User: The nanobody here covers a largely helical surface of the bacterial ribonuclease VapC, along with neighboring loops and a short strand. Residues are numbered sequentially along each chain, not by an antibody scheme.

Target: MALVIDTGVLYAAMDRSDSAHVACRALLEASTEALVIPSAILPEVDYFVSRHLGPGAMVSLLRDIRRGVFRVENLEPADYPRVEEVIDRYADSDVGFVDAAVLAVVERLGEVKVATLDRRHFSMLRPRHCEALTLLP

Starting nanobody: QVQLVESGGGLVQPGGRLRLSCAASGFSISNFVMQWYRQSPGTERELVAAIYPRNDATDYGDSVKGRFTISRDNAKTTVYLEMNSLKPEDTATYYCSAERLIVQYWGRGTQVTVSS

How should I read the trials?

Model: Each alters the nanobody and is compared with the parent sequence, the best design so far. All structures and outcomes are computed predictions, not laboratory measurements.

User: In CDR1, F32 only grazes target E29. What does F32->K do?

Model: It ranks far worse, with no reliable pose. So little contact cannot explain that; the ring may support the loop's shape.

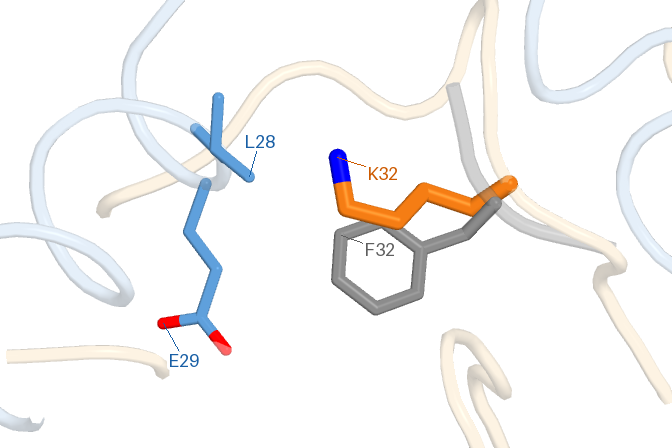
F32->K near target L28 and E29, with the old side chain gray, the new one orange and target residues blue. These views use one predicted model apiece and draw its polar contacts as dashes; some don't hold up in repeat predictions, and the text doesn't count them.

User: P53 in CDR2 rests against target G68 and V69. What about P53->H?

Model: This is predicted to be severely damaging, and the pose becomes uncertain. Proline's rigidity may hold CDR2 against this target loop.

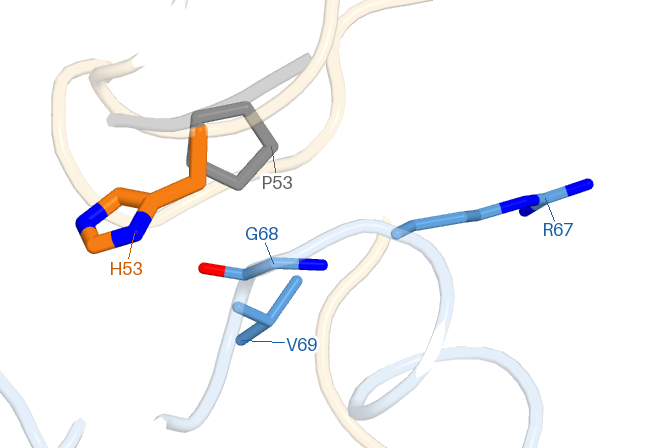
P53->H beside target R67, G68 and V69.

User: Next come Y52->H and L101->Y. Y52 leans on target R67. L101, in CDR3, contacts target L10, M14, L61 and F70, with a backbone hydrogen bond to D64.

Model: The pair ranks much worse, without a dependable pose. Tyrosine may be too bulky and polar for that hydrophobic pocket, but either change could be responsible.

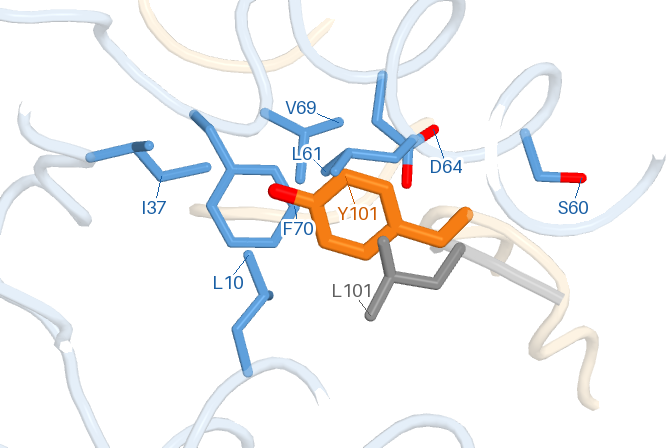
L101->Y, overlaid on the parent's pose, among target L10, L61, D64 and F70.

User: What if P53->N puts a smaller polar residue against target G68 and V69?

Model: That is computed to be highly unfavorable, with no clear placement. Like histidine, asparagine lacks proline's backbone constraint.

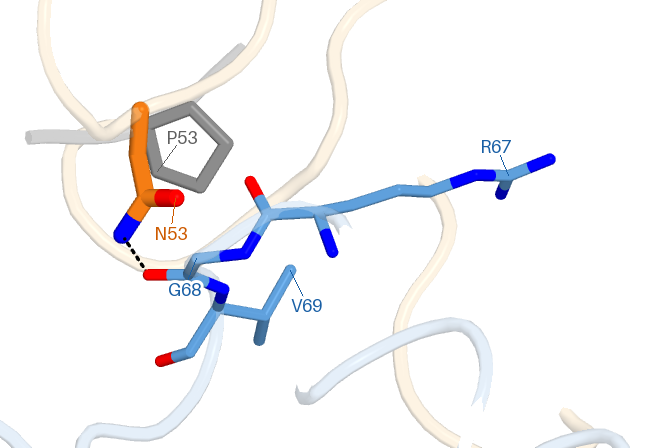
P53->N beside target R67, G68 and V69.

User: And S30->G with L101->A? S30 brushes target T32, while L101 occupies the hydrophobic pocket.

Model: Together they rank far worse and yield no trustworthy pose. Alanine probably underfills the pocket and glycine may loosen CDR1, though their effects cannot be separated.

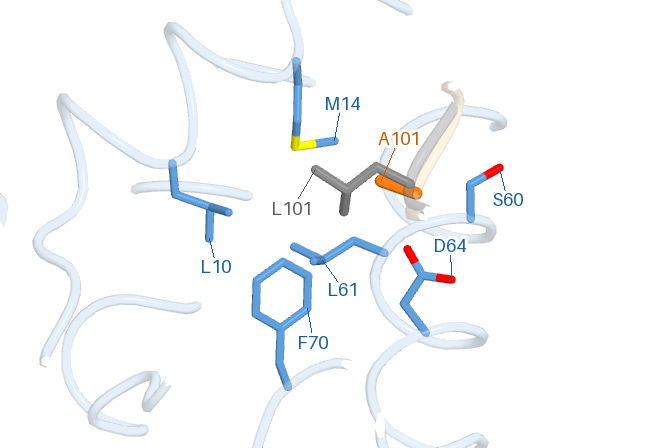
L101->A among target L10, M14, L61 and F70.

User: N31 hydrogen-bonds to the backbone of target E33 and touches L35. How does N31->Y fare?

Model: It ranks worse, leaving the pose in doubt. A large side chain may fit poorly so near the target's backbone.

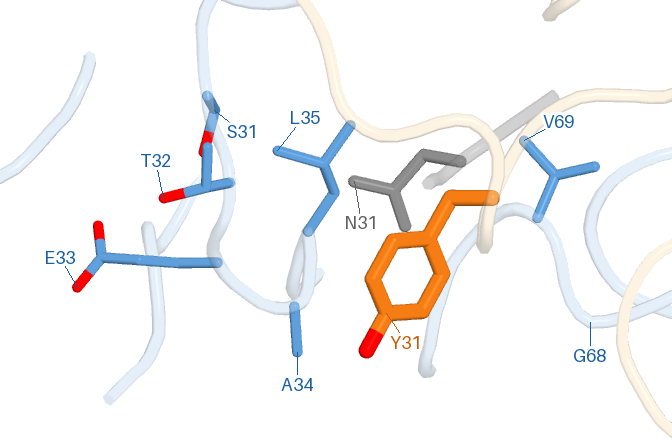
N31->Y near target S31, E33 and L35.

User: Suppose P53->T, beside target G68 and V69, accompanies L101->F in the pocket.

Model: The combination is predicted to be very damaging, and no convincing pose emerges. Other replacements of P53 do as badly alone, so this says little about phenylalanine.

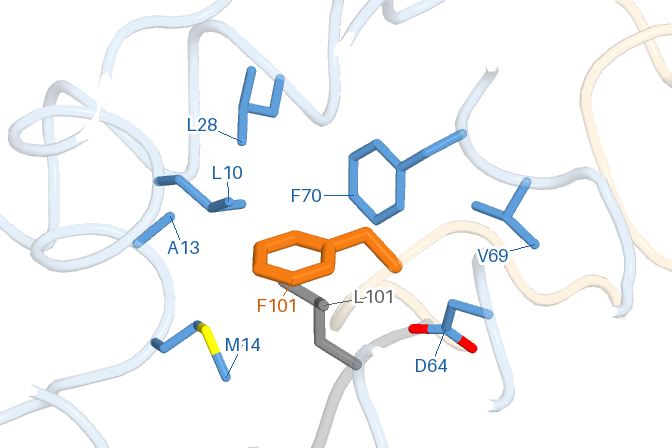
L101->F among target L10, M14 and F70.

User: S28 makes a backbone-to-backbone hydrogen bond with target E29. What about S28->T?

Model: It is computed to be unfavorable, with an unresolved pose. Threonine's branching might disturb the backbone geometry this bond needs.

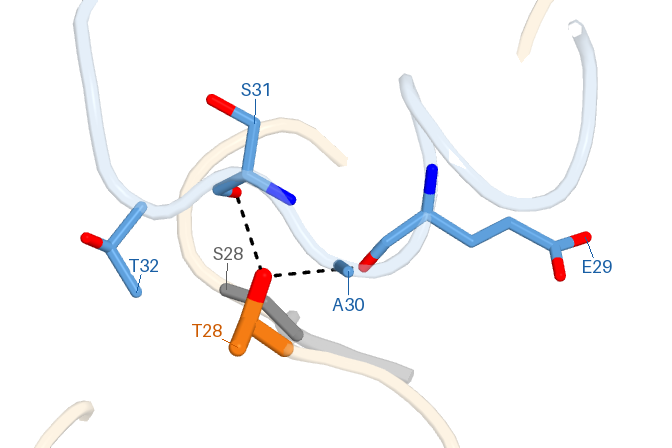
S28->T beside target E29, A30, S31 and T32.

User: Y105 in CDR3 lies against target E29 and hydrogen-bonds to it. And Y105->K?

Model: The ranking hardly moves, so the parent sequence stays. Lysine forms a salt bridge with E29, apparently an even trade, while nanobody I102 loses touch with target A57.

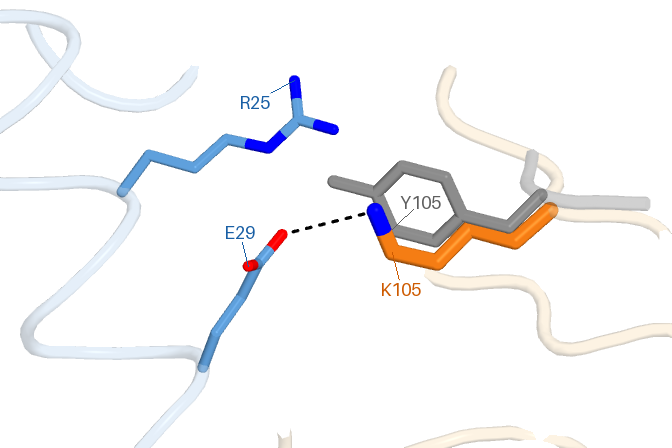
Y105->K near target R25 and E29.

User: Now R54->L and I102->L. R54 skims target A34 and G68, and I102 sits on target M14 and A57.

Model: This ranks better and becomes the parent sequence. L54 lies against target R67, their backbones hydrogen-bonded, and L102 keeps isoleucine's partners. Nanobody E99 loses its salt bridge to R67. Removing a positive charge near target R66 and R67 may help, but neither change is tested alone.

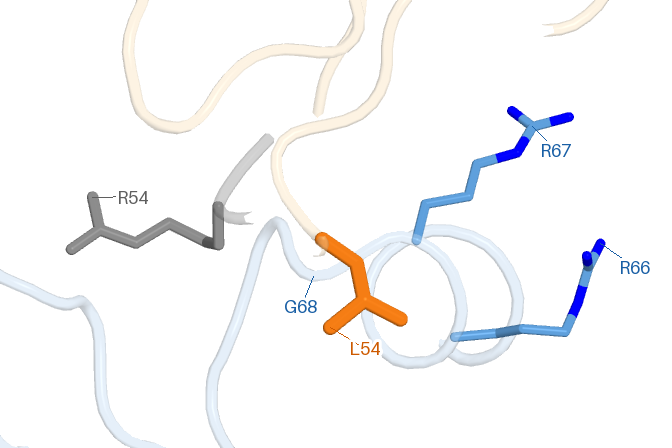
R54->L near target R66, R67 and G68, with the old binder overlaid on the new pose.

User: With L102 on target M14 and A57, what does L102->Y do?

Model: It ranks worse. Tyrosine leaves M14 and lies along target G56, A57 and S60, suggesting that a smaller aliphatic side chain suits the methionine better.

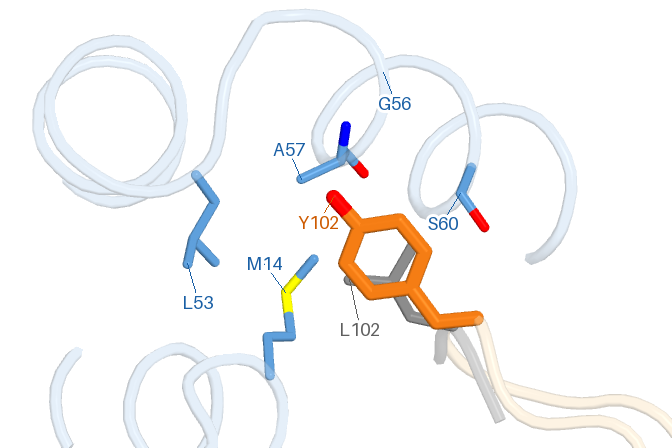
L102->Y near target M14, G56, A57 and S60.

User: R100 in CDR3 touches target L28 and V69 and hydrogen-bonds to L28's backbone. What about R100->Y?

Model: It is predicted to be strongly advantageous and is carried forward. Y100 nestles against target R25, L28 and E29, hydrogen-bonding to R25 and E29, with a backbone bond to R25 too. Nanobody F32 also settles onto target E29 and L35. A neutral residue plausibly suits this partly hydrophobic site beside the positive R25.

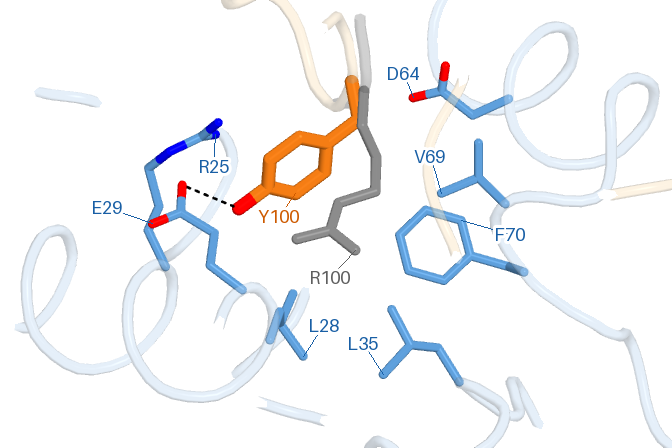
R100->Y among target R25, L28, E29 and V69.

User: F32 now contacts target E29, L35 and V69. How does F32->L compare?

Model: The design ranks worse. Leucine keeps no stable target contact, and nanobody Y100 loses its hydrogen bond to target E29. The ring may help position its neighbors.

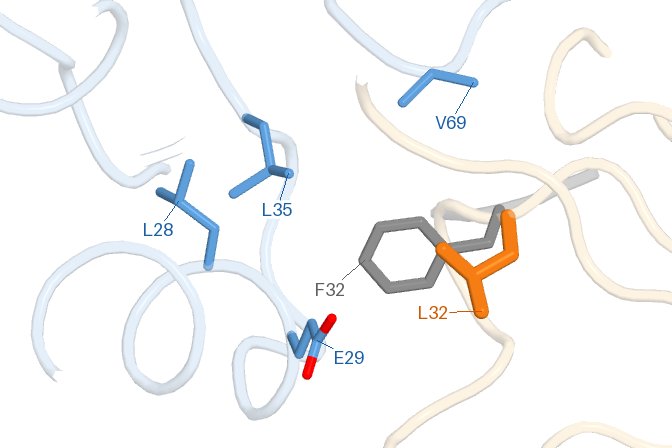
F32->L near target E29, L35 and V69.

User: And F32->Y, at that same spot?

Model: That is computed to be very unfavorable. Tyrosine scarcely reaches target E29, and nanobody N31 and Y100 lose hydrogen bonds to target S31 and E29, respectively. The site seems to need a ring with no polar tip.

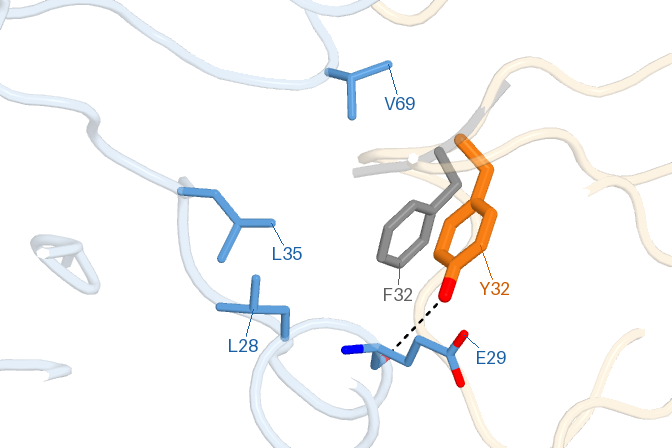
F32->Y near target E29, L35 and V69.

User: Y100 touches target R25, L28 and E29, hydrogen-bonding to R25 and E29. What happens with Y100->L?

Model: It ranks better, giving a new parent sequence. Leucine retains the backbone bond to R25 and contacts target V69. Nanobody S28 gains contacts with target A30 and S31, though F32 leaves target L35 and V69. Tyrosine's side-chain bonds thus look dispensable, and a compact hydrophobe may let CDR1 sit closer.

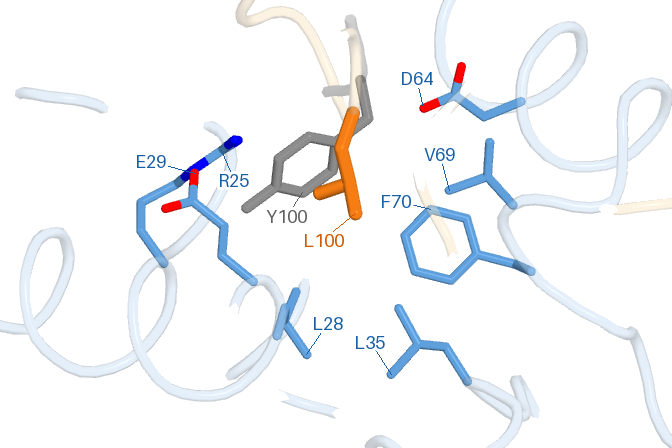
Y100->L among target R25, L28, E29 and V69.

User: Consider F27->H with N31->R. F27 rests on target E29; N31 bonds to the backbones of target S31 and E33 and touches L35.

Model: The pair is predicted to be damaging. H27 still meets E29, and R31 keeps the E33 bond but loses the one to S31. Nanobody S28 loses its bonds to target E29 and S31. Arginine's bulk may displace CDR1, although histidine could contribute.

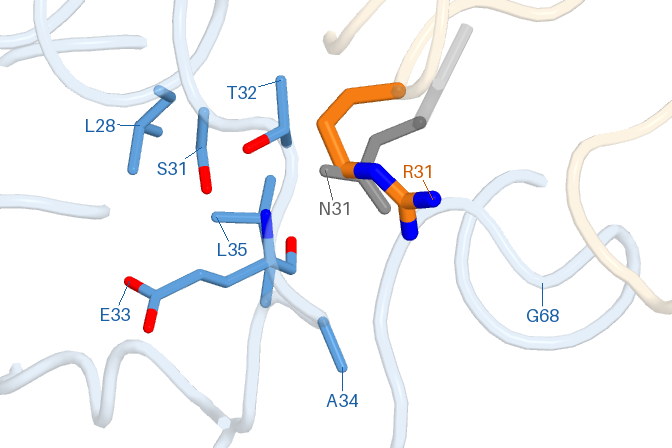
N31->R beside target S31, E33 and L35.

User: V103 in CDR3 touches target R25. What about V103->Y?

Model: It is predicted to be tolerated, without gain, so valine stays. Tyrosine reaches target R16, H21 and R25 and bonds to M14's backbone, while nanobody L102 loses contact with target S60. More contact need not mean a better design.

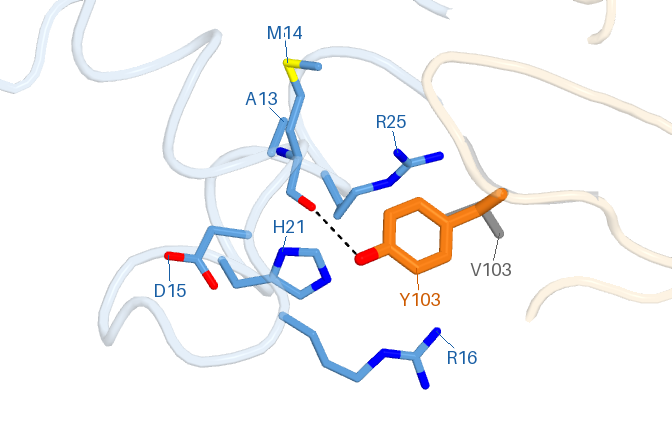
V103->Y near target M14, R16, H21 and R25.

User: And Y52->L with L54->I? Y52 leans on target R67, and L54 shares a backbone hydrogen bond with it.

Model: They rank about level with the parent sequence, which is retained. Both new side chains touch R67 and the backbone bond survives, so the exact shape of these side chains seems to matter little.

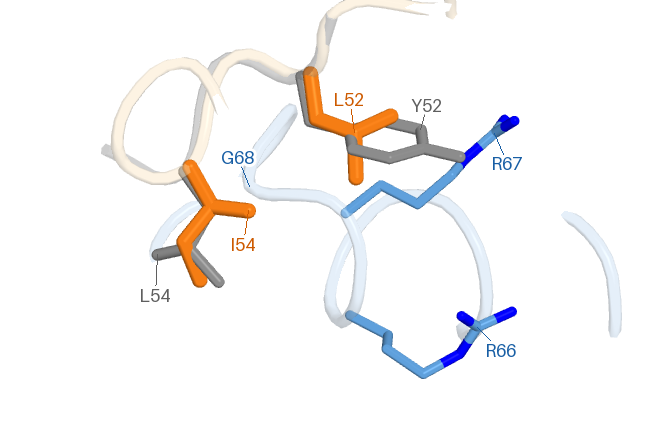
Y52->L and L54->I beside target R66, R67 and G68.

User: Which design is best overall, and what does this target want?

Model: The best carries R54->L, R100->L and I102->L. It ranks far better than the start, with a confidently predicted interface.

Final nanobody: QVQLVESGGGLVQPGGRLRLSCAASGFSISNFVMQWYRQSPGTERELVAAIYPLNDATDYGDSVKGRFTISRDNAKTTVYLEMNSLKPEDTATYYCSAELLLVQYWGRGTQVTVSS

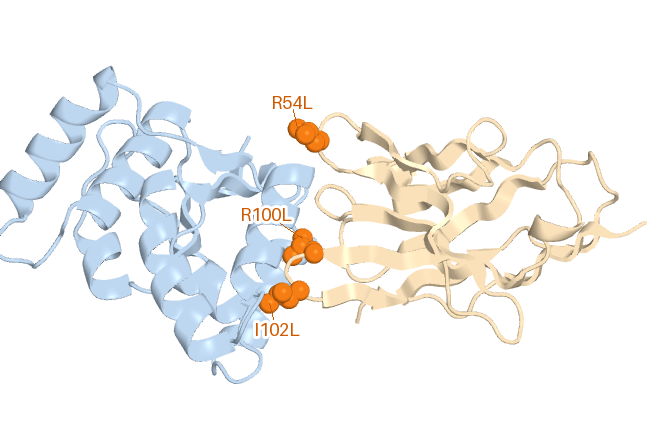
The final complex, with the target pale blue, the binder pale orange and side chains that differ from the start as orange spheres.

The predictions favor an aliphatic CDR3: L100 by target V69, L102 on target M14 and A57, and L101 in the pocket of target L10, M14, L61 and F70, although L101 is never changed alone. In CDR1 they favor F32, plus the small polar S28 and N31, which bond to the target's backbone between E29 and E33. In CDR2 they favor P53, with hydrophobic neighbors beside target R67. Nanobody positions 103 and 105 allow more freedom.

They argue against replacing F32 or P53, enlarging nanobody residues 28 or 31, and placing arginine at 100 or tyrosine at 102.